# Editing a nanobody against an archaeal GST N-terminal domain protein

The target is a GST N-terminal domain-containing protein from a Candidatus Bathyarchaeota archaeon. Its site combines a largely hydrophobic helix face, neighboring loops and an acidic patch. All structures and binding effects described here are computed, and none is measured.

Target sequence: MNDYVFKRSVRSIIRLTVRVLHRRLLVQMDSTKMRPRVYTLPDCPHCEALKGWLKVRGVEFEERAFDTDVQLEFIMRNMFGNPPILEVGSRVIPSEELFVDEALDEEKLREVLESEEE

Starting nanobody: QVQLQESGGGLVQAGGSLRLSCAASGSISSFYMHGWYRQAPGKQRELLASIFKGGPTAYADSVKDRFTISRDNAKNTVYLQINSLKPEDTAVYYCNSALYRSSSRTEQYWGQGTQVTVSS

Backbone model:
Amino acid sequence: MNDYVFKRSVRSIIRLTVRVLHRRLLVQMDSTKMRPRVYTLPDCPHCEALKGWLKVRGVEFEERAFDTDVQLEFIMRNMFGNPPILEVGSRVIPSEELFVDEALDEEKLREVLESEEE
Amino acid sequence: QVQLQESGGGLVQAGGSLRLSCAASGSISSFYMHGWYRQAPGKQRELLASIFKGGPTAYADSVKDRFTISRDNAKNTVYLQINSLKPEDTAVYYCNSALYRSSSRTEQYWGQGTQVTVSS
């Protein structure tokens, strides 16, 4: 194996490792940069359930009305599902993936909230 | 596969009313959302009104006091009542119905559109 190619591969691995560790530290120190967004409608029991679950755990989130401008954006981007919709970084998770038999899927929620932006 | 067909458009004088219908070729009761959109020449498509499976509705600010969306699951039809029409409401009106399958798989169905022309 060429020594130059080997040394570049090791440097690339070190840089990736440092970047991953740096991201974890930043999330712990400043979770506001990765603050979840919850899209809601009026008179929405599932929306209240999700918000309540987040509040009990001290997770800060931005609530946004799922108004017609937001709905149009989601339709045009082929990003669908019923509110509540949870957005964390680039991930968009609708009610259909957050609830099982009318109850919050807590394992899914922990996975989504602990995942870094990919 | 569901096909959507809009009807009820036409020429109307300002201040008039129309009732648009979106007839589906199959059951609409399982769709999570139905919406009415419009697009005027040279403009971007806009969402005017939506109705969700559980019954909640939403309206664009520009039309919320004049337009009413409703649904009849027995007739597989979604309606848009459009009142107090203005020349600025002239556009092609489209219906859309969205179905959620699983694991982020979704299906959307669009009608062909119906022309609404409002004369001054």

Numbering is sequential along each chain, with no antibody scheme applied.

In the starting model, binder M33, Y37 and L47 cover the helix bearing target T68, Q71, L72 and I75, and binder S50 hydrogen-bonds to Q71. Binder Y32 and F52 meet the loop running from target F80 to P83, while CDR3 reaches the acidic E96 and E97. Each variant is made from, and compared with, the incumbent, the best design so far.

## Y32→L/Y100→W

Binder Y32, in CDR1, lies against target F80, G81 and N82 and hydrogen-bonds to the G81 backbone. Binder Y100, in CDR3, touches G81, P94, E96 and E97, with a hydrogen bond to E97.

Predicted affinity is essentially unchanged, and the incumbent stays. L32 keeps the loop packing, W100 touches only the glutamates, and both hydrogen bonds disappear. Those bonds may be dispensable, or offset as binder F52 gains target F80.

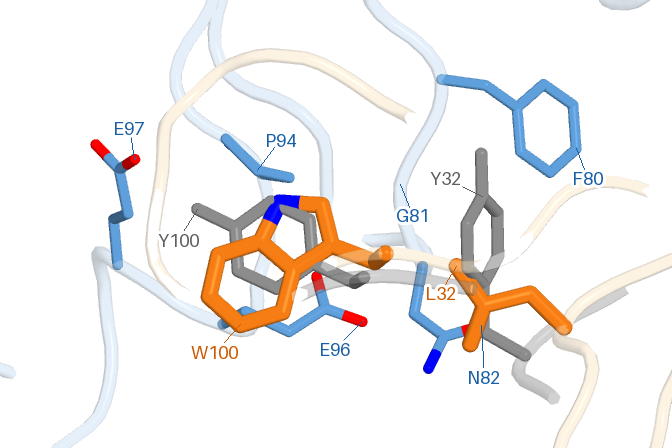
Y32→L/Y100→W near target F80, G81, N82, E96 and E97, with old side chains gray, new ones orange and target residues blue. Each close-up shows one of several predicted models, with close polar atoms joined by dashes; the discussion ignores those that don't recur across predictions.

## S50→R/Y100→F

Binder S50, in CDR2, hydrogen-bonds to target Q71, and Y100 bonds to target E97 while packing around it.

The calculation strongly disfavors the pair and finds no reliable binding mode. Arginine may be too long for the serine's place, and phenylalanine lacks a hydroxyl. Since the previous variant tolerates losing the E97 bond, arginine is the likelier cause, though neither edit is isolated.

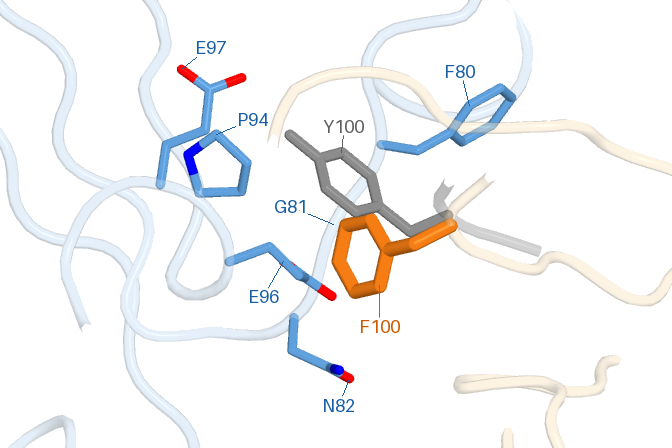
Y100→F, with the variant laid onto the earlier design's pose, near target G81, P94, E96 and E97.

## F52→Y

Binder F52, in CDR2, nestles among target L41, F66, Q71 and P83.

The added hydroxyl is predicted to diminish binding. Y52 hydrogen-bonds to Q71 and still touches P83, but loses L41 and F66. A polar tip probably suits this hydrophobic pocket poorly, even when it finds a partner.

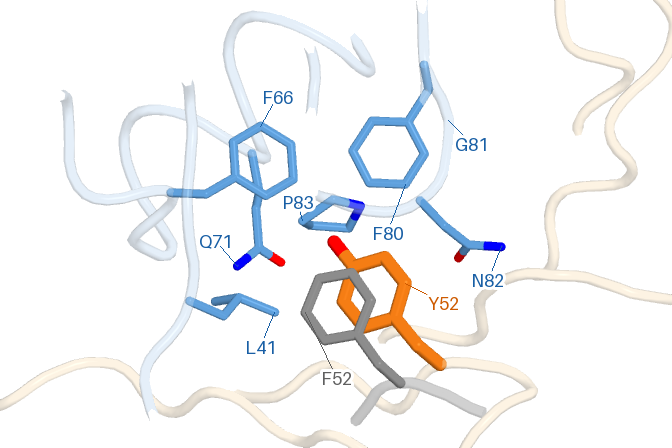
F52→Y among target L41, F66, Q71 and P83.

## K53→S

Binder K53, in CDR2, has no lasting contact with the target.

Serine comes out ahead in the prediction, and this variant becomes the incumbent. S53 hydrogen-bonds to target N82, binder F52 also gains N82, and binder P56 reaches L41, although M33 and Q108 lose some helix packing. A short polar side chain seems to let CDR2 settle against the target's loops.

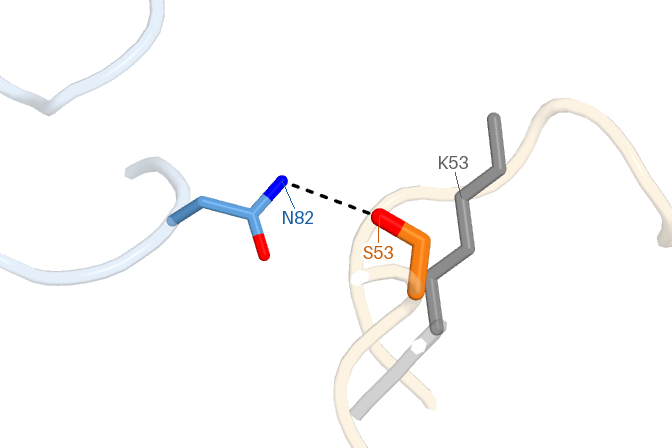
K53→S beside target N82.

## M33→E

Binder M33, in CDR1, now only grazes target Q71, I75 and F80.

Predicted affinity falls sharply, and the complex cannot be modelled with confidence. A carboxylate beside I75 and F80 would probably shed water without finding a countercharge, so even a light contact can constrain the chemistry.

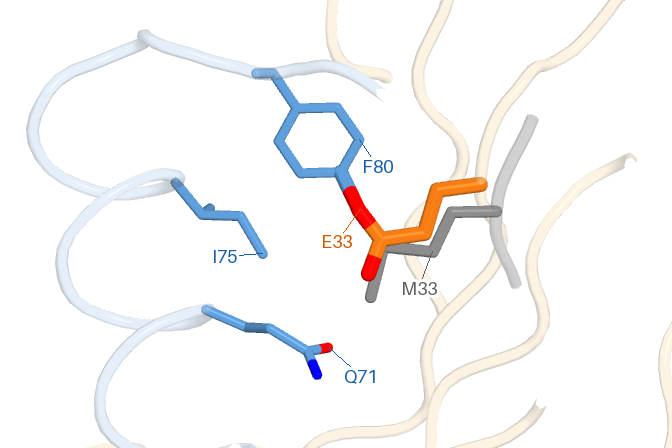
M33→E near target Q71, I75 and F80.

## F52→L

In the incumbent, binder F52 contacts target L41, F66, Q71, F80, N82 and P83.

Leucine is expected to hurt badly. The binder adopts a different pose in which L52 touches L72 instead, the S53 bond to target N82 breaks, and CDR3 loses contacts with E97. Hydrophobicity alone appears insufficient, and the flat ring may be what sets the binder's position.

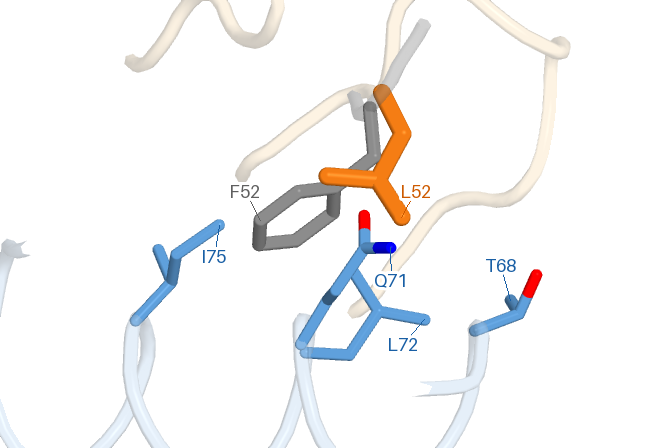
F52→L, with the old binder laid onto the new pose, near target T68, Q71, L72 and I75.

## A58→H

Binder A58, in CDR2, sits in faint contact with target L41, T68 and Q71.

This variant lands far behind in the prediction, with no dependable pose. The space beside the helix may be too tight for an imidazole ring.

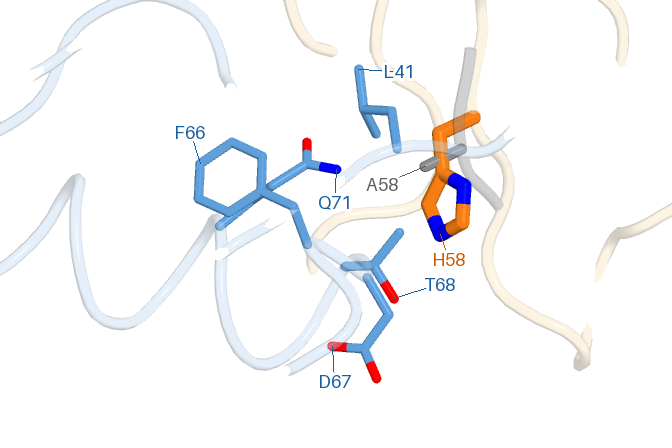
A58→H near target L41, T68 and Q71.

## M33→Y/P56→E

Binder M33 brushes target Q71, I75 and F80, while P56, in CDR2, rests on target L41.

Together the edits are predicted to diminish binding greatly, and the model settles on no convincing arrangement. Tyrosine could crowd the helix, and glutamate brings charge to a leucine contact not far from target D43. Either could be responsible.

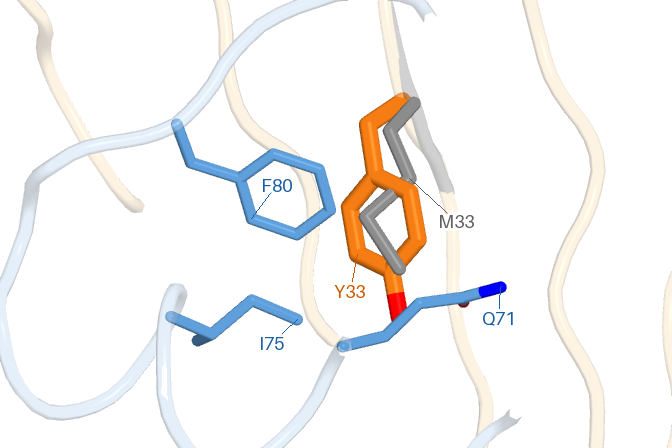
M33→Y, with the variant laid onto the earlier design's pose, near target Q71, I75 and F80.

## A58→V

Binder A58, at the fringe of target L41, T68 and Q71, is replaced by a small branched residue.

The calculation has no clear preference, so alanine stays. V58 touches target D67, and binder M33 and A60 gain helix contacts, but F52 and S53 lose N82. Valine seems to fit where histidine does not, at the price of trading loop contacts for helix contacts.

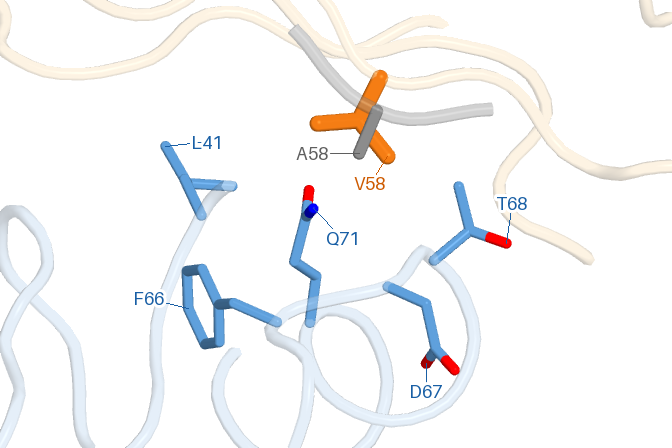
A58→V near target L41, D67, T68 and Q71.

## Y32→S

Binder Y32 covers target F80, G81 and N82, and now hydrogen-bonds to the F80 backbone.

Predicted affinity rises, and S32 joins S53 in the new incumbent. The serine gives up the loop packing and hydrogen-bonds to target E96. Binder T106 takes over bonding to the F80 backbone, while a T106 bond to N78 and an S104 bond to E97 are lost. The ring appears unnecessary, as the leucine variant hints, and a small donor may make better use of the nearby acid.

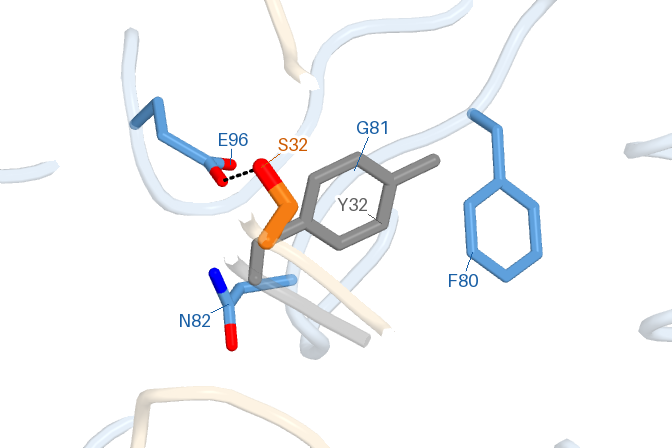
Y32→S near target F80, G81, N82 and E96.

## S103→L

Binder S103, in CDR3, hydrogen-bonds to target E97 through its backbone.

Predicted binding holds level, and the edit is not kept. L103 leans on E97 in place of that bond. A nonpolar side chain probably has little to gain on this charged surface.

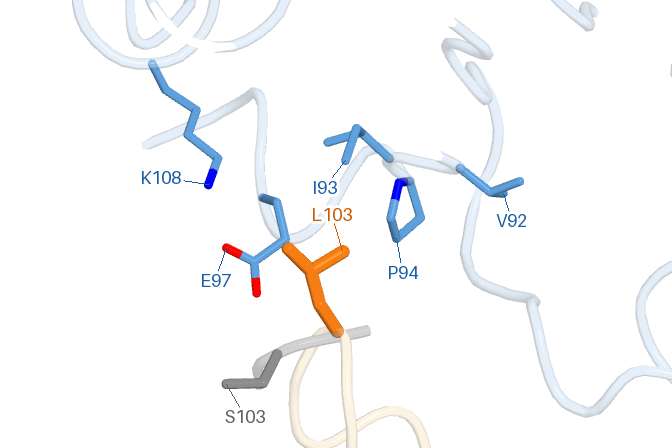
S103→L near target P94, E97 and K108.

## Y59→H

Binder Y59, in CDR2, just skims target T68.

The edit is expected neither to help nor to hurt, and tyrosine remains. H59 is equally peripheral, though binder A60 gains contact with T68. Neither ring seems to contribute much.

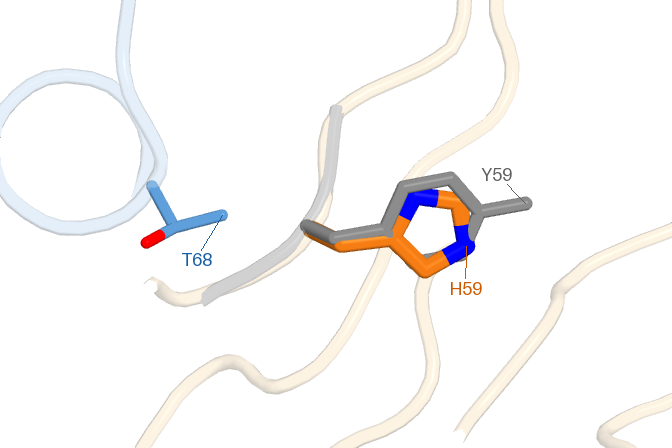
Y59→H beside target T68.

## F52→I

Binder F52 again spans target L41, F66, Q71, F80, N82 and P83.

Isoleucine is heavily disfavored by the calculation. I52 retains only P83, binder S32 switches from target E96 to F80 and N82, and binder Y37 loses L72. Like leucine, it probably cannot fill the space the phenyl ring occupies.

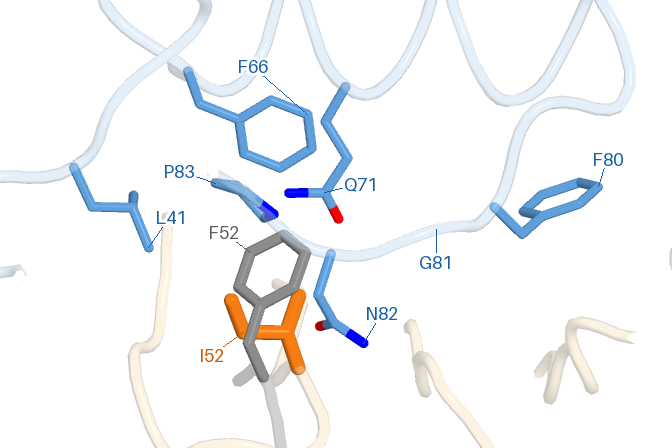
F52→I among target L41, F66, Q71, F80, N82 and P83.

## S53→N/T106→L

Binder S53 hydrogen-bonds to target N82. T106, in CDR3, bonds to the backbone of target F80 and, through its own backbone, to N78.

The pair comes out behind in the prediction. N53 bonds to N82 through its backbone instead, and binder P56 loses L41. L106 keeps the N78 bond and packs against N78 and F80, without the bond to F80. Asparagine may unseat CDR2, or leucine may be too bulky, but the effects cannot be separated.

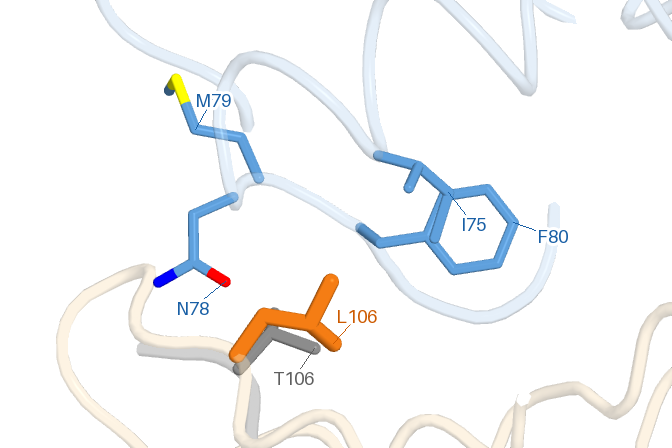
T106→L near target I75, N78, M79 and F80.

## P56→F/T106→S

Binder P56 touches only target L41, and T106 hydrogen-bonds with target N78 and F80.

The combination is predicted to boost binding and becomes the incumbent. F56 spreads across target L41, C44 and P83, while F52 relinquishes L41. S106 loses the hydrogen bonds but rests on F80, and binder framework residue W110 gains I75 and M76. Binder M33 loses F80, and S103 loses its E97 bond. Greater hydrophobic burial is a plausible explanation, although neither edit can take the credit alone.

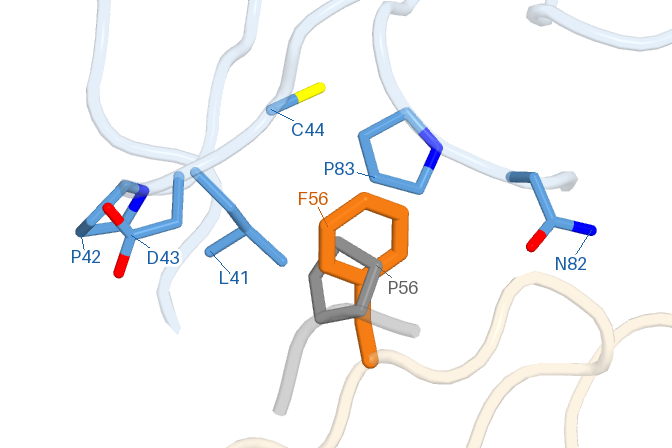
P56→F near target L41, C44 and P83.

## Y100→D

Binder Y100 lies against target F80, P94, E96 and E97 and hydrogen-bonds to E97.

Predicted affinity falls, so tyrosine is retained. D100 puts negative charge close to both glutamates. Repulsion and lost ring packing are likely causes, consistent with the earlier tolerance of tryptophan.

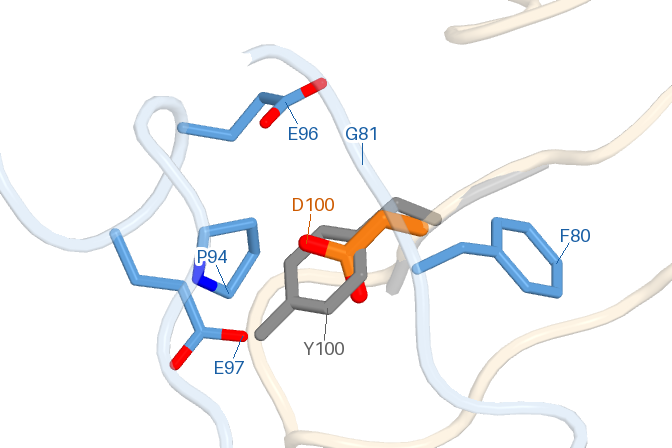
Y100→D near target F80, P94, E96 and E97.

## The final design

The best design carries Y32→S/K53→S/P56→F/T106→S. It comes out far ahead of the start in the prediction, and its interface is modelled with confidence.

Final nanobody: QVQLQESGGGLVQAGGSLRLSCAASGSISSFSMHGWYRQAPGKQRELLASIFSGGFTAYADSVKDRFTISRDNAKNTVYLQINSLKPEDTAVYYCNSALYRSSSRSEQYWGQGTQVTVSS

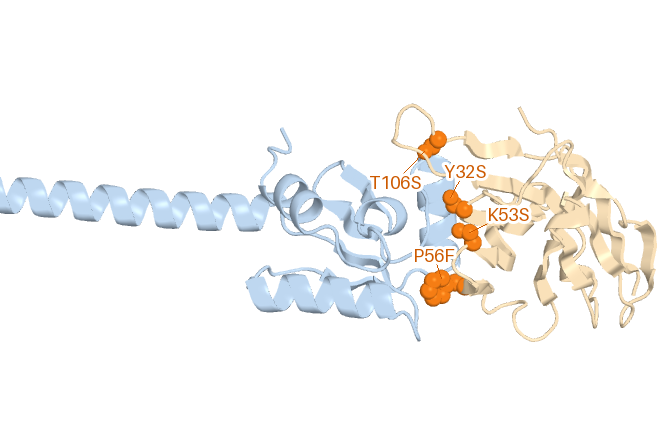
The final complex, with the target pale blue, the binder pale orange and side chains that differ from the start as orange spheres.

## What this target wants

The predictions favor phenylalanine at binder position 52, against target F66, Q71 and P83. Tyrosine does worse, and leucine and isoleucine much worse. A second ring at binder 56, covering target L41, C44 and P83, is favored together with serine at 106.

They also favor small hydrogen-bonding residues at binder 53 and 32, facing target N82 and E96. Binder 100 appears to suit a large, uncharged aromatic beside the acidic patch, and aspartate is disfavored there.

Along the target helix, the final model uses hydrophobic binder M33, Y37, L47 and W110, with hydrogen bonds from S50 and Q108, though most of these are never edited. The predictions argue against an acid at binder 33 and a ring at 58, where alanine or valine fits. Arginine at 50, tyrosine at 33 and glutamate at 56 are suspect, but appear only in pairs. The edits at binder 59 and 103 make little predicted difference.